# A minibinder at the strand and helices of ribosome-binding factor A

A phenylalanine just ahead of a short strand marks this site on ribosome-binding factor A from a candidate division Zixibacteria bacterium. Around it lie helices that mix hydrophobic and charged side chains.

Target sequence: MREFSRKDRLSDQIKRETADILQNVLKDPRIGFVTITDVELTNDLRYAKIFYSVLGDESEKAQTGKALSNSLGVIQSELARRLNIRKAPLISFHLDTSAEYGAKMEKLFKKIEEERNERDDEGNSSRE

Starting minibinder, 70 residues: SPEDLFAAPQMLLVLTMYFFKKYKMSVEEGVKLADRVLELVIEEFDLSGDEIKELEEYVEKVKEKVREAQ

Predicted complex (target, then binder):
Amino acid sequence: MREFSRKDRLSDQIKRETADILQNVLKDPRIGFVTITDVELTNDLRYAKIFYSVLGDESEKAQTGKALSNSLGVIQSELARRLNIRKAPLISFHLDTSAEYGAKMEKLFKKIEEERNERDDEGNSSRE
Amino acid sequence: SPEDLFAAPQMLLVLTMYFFKKYKMSVEEGVKLADRVLELVIEEFDLSGDEIKELEEYVEKVKEKVREAQ
């Protein structure tokens, strides 16, 4: 019960704060379809790998990766202020290729597309 | 689950905003889309009643982003 480590709490905080920074502080449209999927923090709390996923094709994924790299300093500074600790971990961004998250995203994406296409087909039929 | 509660809001936001922008939807259509995506996310993720309540509160932030995109 008390074994909720500083590493676990800090990792969870880094996940939440980074997601918020990308969604609400950075206004770069190339970052708009990014989700944070995981954080791996070293035991000494000095380095954090932040894993992300991008909705889009390979070109959009590449653009997003570049935008994150270009904004790394701004993200690092804002995260450090939010964590309110003596020494914030150095962060790095890594594309998450996890099949589980991607499968859920694809399933819901296709469902939404199907629902829109069904409505468009019904509308066209009744007009012509 | 805590993992699902972290993932679900982000998926709700990303799917809503992607379709809203791609199809150049009206604000009214985008707000309805946000509610529909919320339903789909709740079905796909393993969320408790309290977690669903948090996600339902989060969808209002997504709707705000739809209104601001006008």
């Amino acid at each position: 019960m008390r074994e909720f480590s500083r590493k676990d709490r800090l990792s969870d905080q880094i996940k939440r704060e980074t997601a918020d920074i990308l969604q609400n502080v950075l206004k770069d449209p190339r970052i708009g379809f990014v989700t944070i999927t995981d954080v791996e923090l070293t035991n000494d709390l000095r380095y954090a790998k932040i894993f992300y996923s991008v909705l889009g094709d390979e070109s959009e994924k590449a653009q997003t990766g570049k935008a994150l790299s270009n904004s790394l300093g701004v993200i690092q500074s804002e995260l450090a202020r939010r964590l309110n600790i003596r020494k914030a971990p150095l962060i790095s961004f890594h594309l998450d290729t996890s099949a589980e998250y991607g499968a859920k995203m694809e399933k819901l994406f296709k469902k939404i597309e199907e629902e829109r296409n069904e409505r468009d087909d019904e509308g066209n039929s009744s007009r012509e | 689950s805590p993992e699902d509660l972290f993932a679900a809001p982000q998926m709700l936001l990303v799917l809503t905003m992607y379709f809203f922008k791609k199809y150049k939807m009206s604000v009214e259509e985008g707000v309805k889309l946000a509610d529909r995506v919320l339903e789909l996310v709740i079905e796909e993720f393993d969320l408790s009643g309290d977690e669903i309540k948090e996600l339902e509160e989060y969808v209002e932030k997504v709707k705000e982003k739809v209104r601001e995109a006008q």

All structures and outcomes here were computed rather than measured, so every statement about binding is a prediction drawn from a modelled interface.

At the start, the binder's first helix lay across the target's F33 and the strand residues T35 and I36. It shared the target helix running from Y101 to R119 with the binder's second helix, while the third reached the target's Q23 and N24. Each round mutated the parent, meaning the best design so far.

## The first helix and its neighbours

Round 1 changed Y to N at position 18, in the first helix, and predicted affinity decreased sharply. The tyrosine had rested against the target's F33, L55 and F109. Asparagine kept F33 and hydrogen-bonded to the target's Q23 and G32 backbone, but gave up L55 and F109. The new bonds apparently could not replace the ring's hydrophobic coverage.

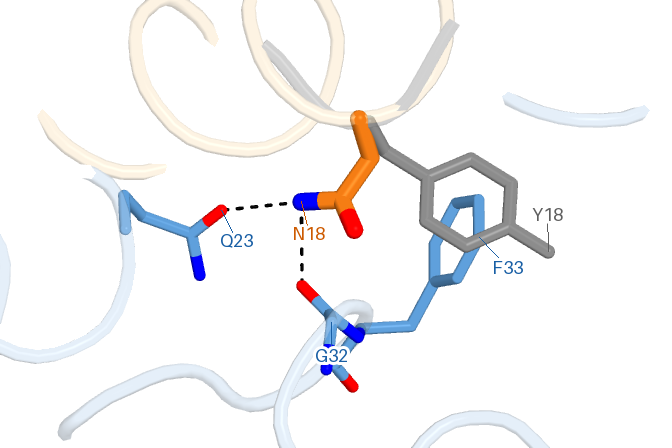
Y to N at position 18, with the old binder laid onto the new pose, the old side chain gray, the new one orange and target Q23, G32 and F33 blue. Throughout, dashed lines are the polar contacts of just the one model drawn; the text goes by what most predictions agree on, which may be fewer bonds.

Round 2 paired L to I at position 13 with V to E at position 41, in the second helix, and was predicted to impair binding. Isoleucine met the target's Q23 as leucine had. Glutamate pressed against the target's L108, which valine had only grazed. A charge beside that leucine may have been costly, though neither mutation was tested alone.

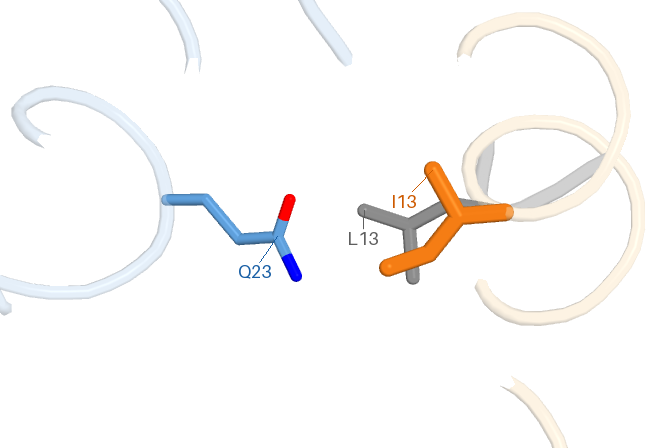
L to I at position 13, beside target Q23.

With V to T at position 14 in round 3, the modelled interface deteriorated. Threonine retained valine's contacts with the target's F33 and L55, added M105 and hydrogen-bonded to T35. Those gains do not explain the decline.

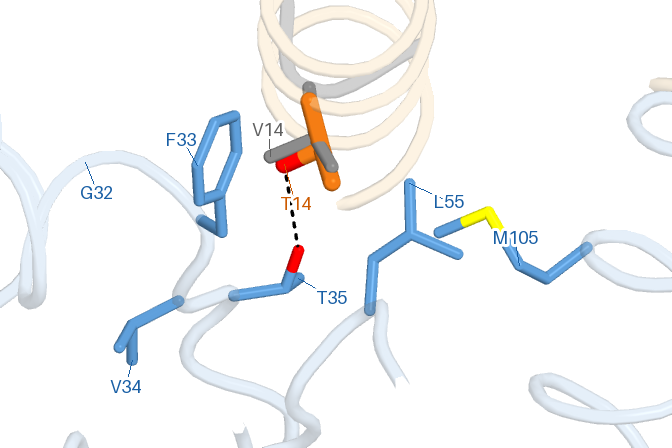
V to T at position 14, among target F33, T35, L55 and M105.

Round 4 combined M to L at position 17 with F to K at position 45, and was predicted to weaken binding. Leucine sat more fully against the target's F33 than methionine had. In the loop after the second helix, however, a ring lying against the target's K104 became a positive charge beside it. Repulsion is a plausible cause, but the pair cannot be separated.

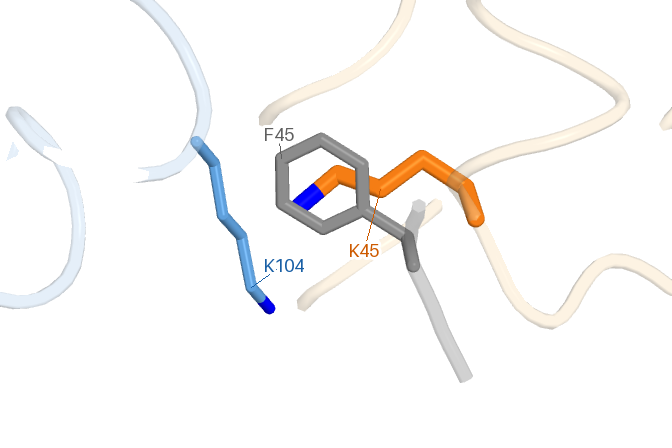
F to K at position 45, next to target K104.

In round 5, F to Y at position 6 was predicted to be damaging. Early in the first helix, phenylalanine had nestled among the target's K15, R16, A19, I36 and T37. Tyrosine hydrogen-bonded to the backbones of K15 and I36 but no longer packed against A19, I36 or T37, suggesting that accommodating the hydroxyl displaced the ring.

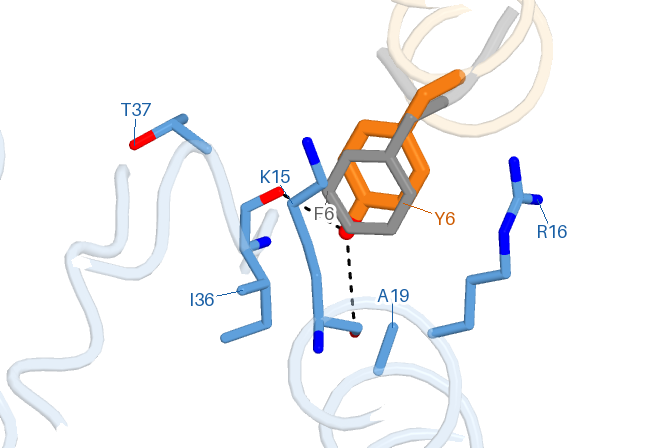
F to Y at position 6, with target K15, R16, A19, I36 and T37.

Round 6, L to F at position 15, was predicted to be tolerated, without an advantage that would displace the parent. The ring kept leucine's contacts with the target's M105, L108, F109 and I112 and reached L55. Elsewhere, binder A7 lost target Y101 and binder M11 lost target K104, so gains and losses may have cancelled.

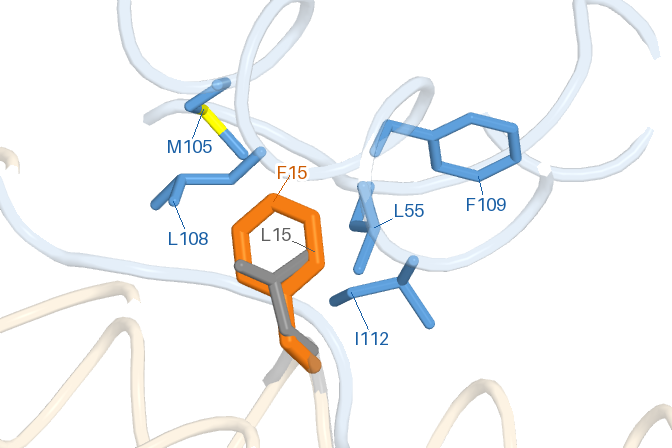
L to F at position 15, among target L55, M105, L108, F109 and I112.

Round 7 brought D to P at position 4 together with F to Y at position 6, and predicted affinity decreased. Aspartate had brushed the target's K104, whereas proline made no lasting contact. Tyrosine retained only the target's K15. This agreed with round 5, although a proline in the helix could have added its own cost.

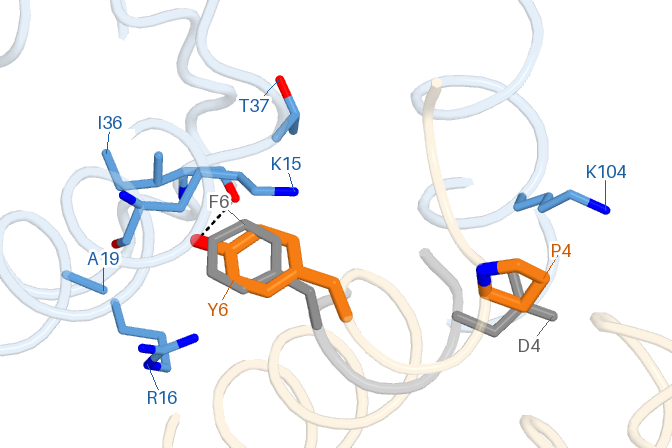
F to Y at position 6 and D to P at position 4, with target K15, R16, A19, I36 and K104.

## The rim of the interface

Changing Y to K at position 58 in round 8 left predicted binding about the same, and the starting design remained the parent. This third-helix tyrosine had hydrogen-bonded to the target's Q23, while lysine found no stable partner. That bond seemed to contribute little.

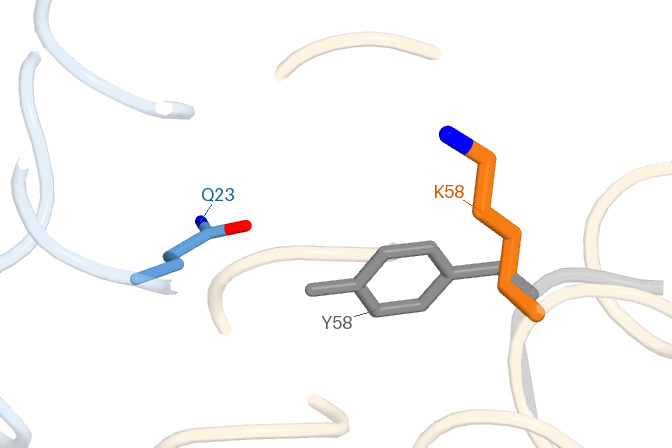
Y to K at position 58, near target Q23.

Round 9 changed A to V at position 7 and was predicted to improve binding, making this design the parent. Both side chains touched the target's Y101, but valine probably covered the ring better. Binder D4 also gained a hydrogen bond to Y101, despite nearing the like-charged target E100, and binder E44 gained a backbone hydrogen bond with target K104.

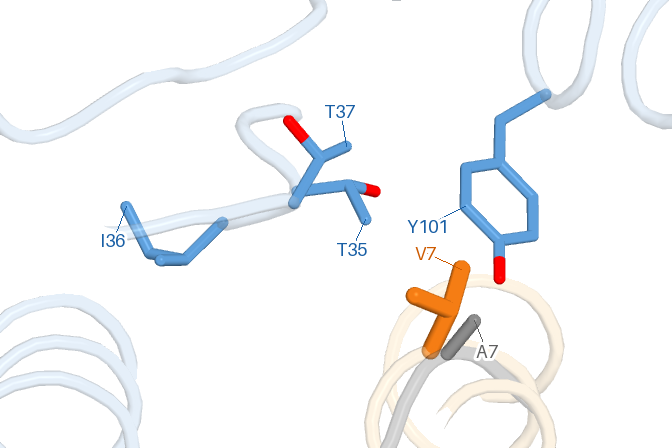
A to V at position 7, with target Y101, T35, I36 and T37.

In round 10, K to E at position 32 was predicted to be neutral and was not kept. The second-helix lysine had made no persistent contact, whereas glutamate formed a salt bridge with the target's R119. Solvent exposure may have limited its value, or the approach of binder R36 to the like-charged target K111 may have offset it.

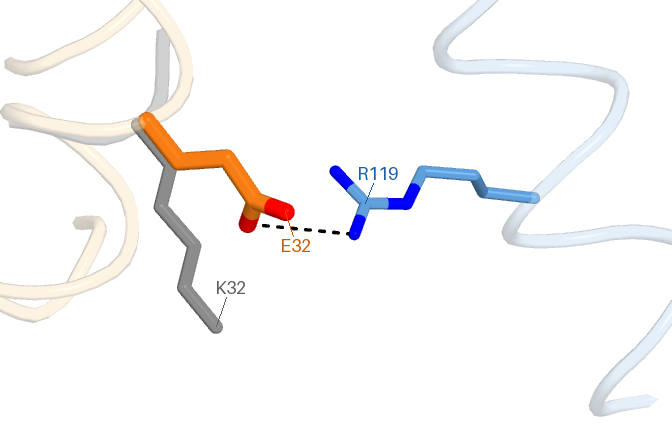
K to E at position 32, beside target R119.

## The target's strand and the adjoining helix

Round 11 changed Q to F at position 10, and the modelled interface deteriorated severely. From the first helix, glutamine had lain against the target's T35 and I36 and hydrogen-bonded to the I36 backbone. Phenylalanine, whose side chain cannot make that bond, touched the target's A19 instead, and binder F6 also lost I36. The amide probably helped hold the helix against the strand.

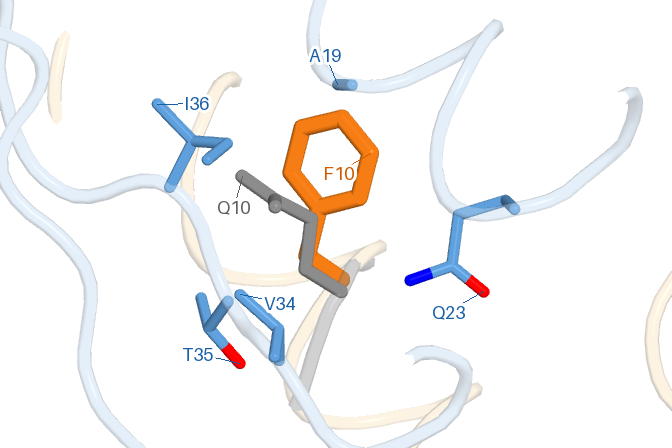
Q to F at position 10, with target A19, T35 and I36.

Round 12 joined L to S at position 15 with E to D at position 44, and was predicted to weaken binding. Serine only skimmed the target's L55 and L108, abandoning leucine's broad hydrophobic contact. Aspartate preserved the salt bridge to the target's K107 but stopped packing against K104 and L108. Either shortening could have contributed.

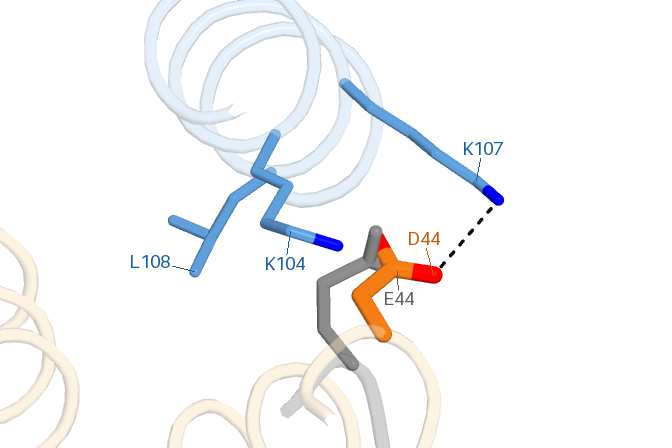
E to D at position 44, with target K104, K107 and L108.

Round 13 combined M to L at position 11 with V to N at position 14; predicted affinity increased, and both passed into the parent. Leucine kept methionine's contact with the target's M105 but not Y101. Asparagine left the target's L55, stayed against F33 and hydrogen-bonded to T35 and the V34 backbone. Binder Y18 also gained a hydrogen bond to target E60, while binder K65 lost its bonds to target Q23 and N24. Bonding to V34, which threonine had not done in round 3, may have mattered, but neither mutation can take sole credit.

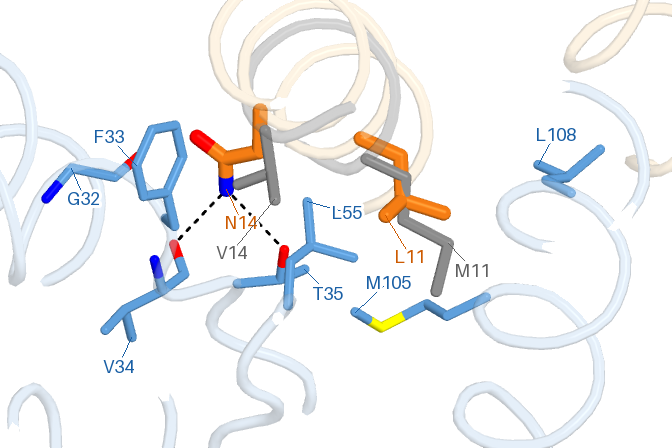
V to N at position 14 and M to L at position 11, with target F33, V34, T35 and M105.

## The flanks and centre of the binding face

In round 14, M to Y at position 25 and L to V at position 33 were together predicted to impair binding. In the loop after the first helix, tyrosine kept methionine's contact with the target's R116 and added a hydrogen bond to it. Valine lost leucine's glancing contact with the target's I112. These small changes leave the result largely unexplained.

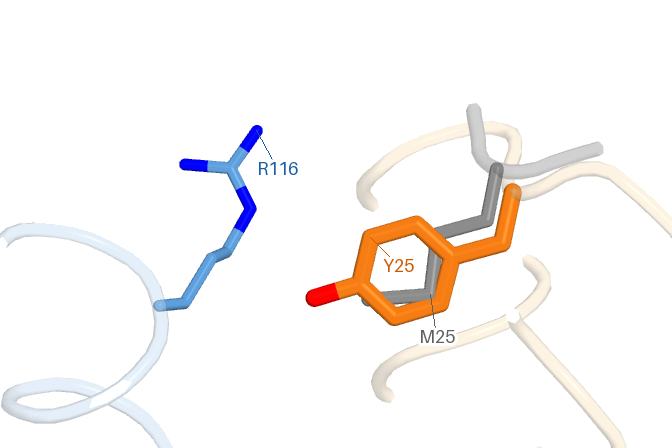
M to Y at position 25, beside target R116.

Round 15, L to I at position 13 with K to R at position 65, left predicted affinity essentially unchanged, and the parent stood. Isoleucine again met the target's Q23. Arginine hydrogen-bonded to the target's N24, which the third-helix lysine now scarcely reached. As in round 8, a polar contact at this edge appeared to matter little.

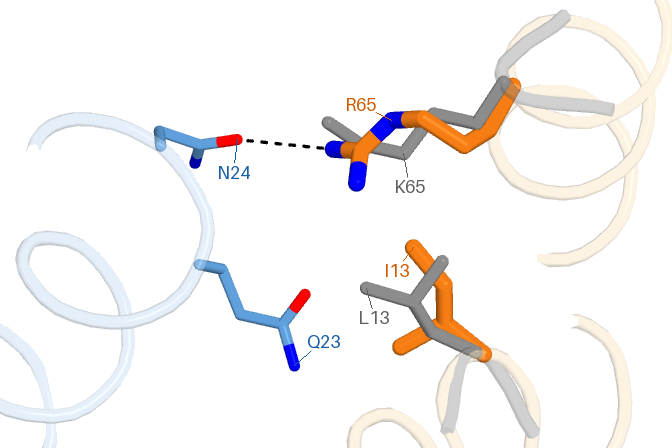
K to R at position 65 and L to I at position 13, with target Q23 and N24.

Round 16 introduced L to V at position 13 and L to N at position 33, a pair predicted to be damaging. Valine still touched the target's Q23, but asparagine fell short of I112, and binder Y18 lost its contact with target G56 and its bond to E60. Taken with round 14, this hints that L33 supported the binder's second helix, though it was never mutated alone.

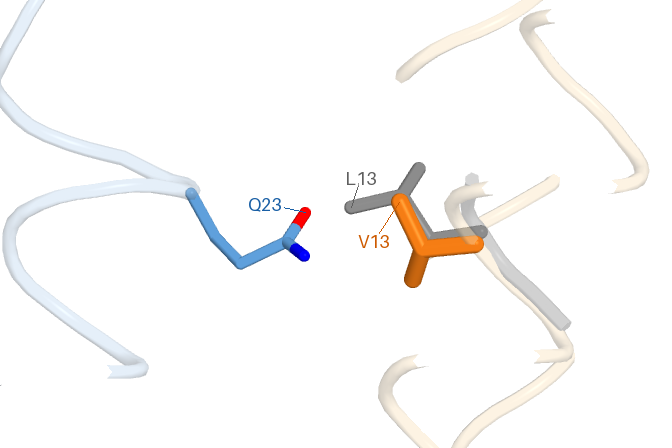
L to V at position 13, next to target Q23.

Round 17 paired Q to I at position 10 with E to Q at position 44, and was predicted to weaken binding greatly. Isoleucine touched the target's T35 but lost I36 and its backbone hydrogen bond. Glutamine at 44 preserved the packing but not the salt bridge to target K107. New links from binder N14 to target G32 and binder K22 to target E60 evidently did not compensate. Round 11 points toward position 10, without excluding a cost at 44.

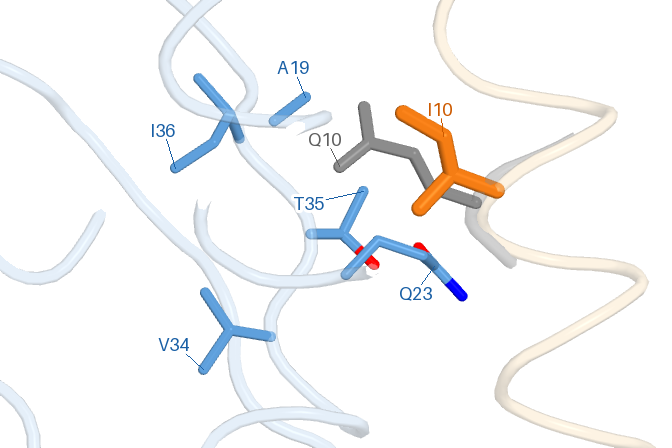
Q to I at position 10, with target V34, T35 and I36.

## The interface as a whole

The best design came from round 13 and carried A to V at position 7, M to L at position 11 and V to N at position 14. Its interface was modelled with confidence, and its predicted binding was far better than that of the starting design.

Final sequence: SPEDLFVAPQLLLNLTMYFFKKYKMSVEEGVKLADRVLELVIEEFDLSGDEIKELEEYVEKVKEKVREAQ

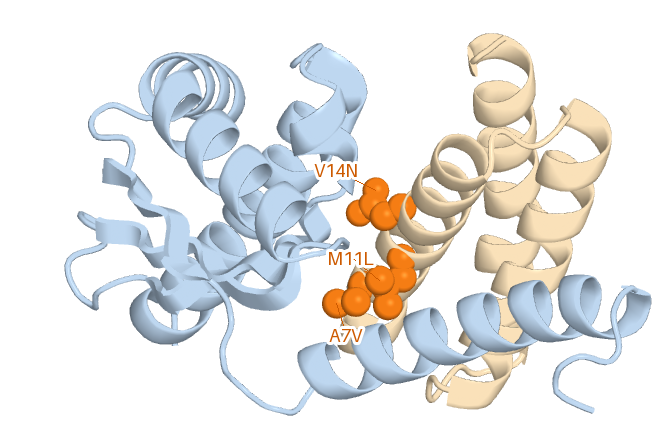
The final complex, with the target pale blue, the binder pale orange and side chains that differ from the start as orange spheres.

The predictions favored a first helix that offered amides to the target's strand and hydrophobic side chains to the surfaces around it. Binder Q10 bonded to the target's I36 backbone, and binder N14, favored together with L11, bonded to V34 and T35. Around them, the preferred binder residues were phenylalanine at 6, valine at 7 against target Y101, a large hydrophobe such as leucine or phenylalanine at 15, and tyrosine at 18 across target F33, L55 and F109. Paired mutations gave weaker support for keeping the binder's L33, V41, E44 and F45.

The predictions argued against a hydrophobe at position 10 and against trading ring packing for hydrogen bonds at 6 or 18. Less certainly, they disfavored a carboxylate from position 41 against target L108 and a lysine beside target K104. Extra polar contacts at the rim, from positions 32 and 65, brought no predicted gain.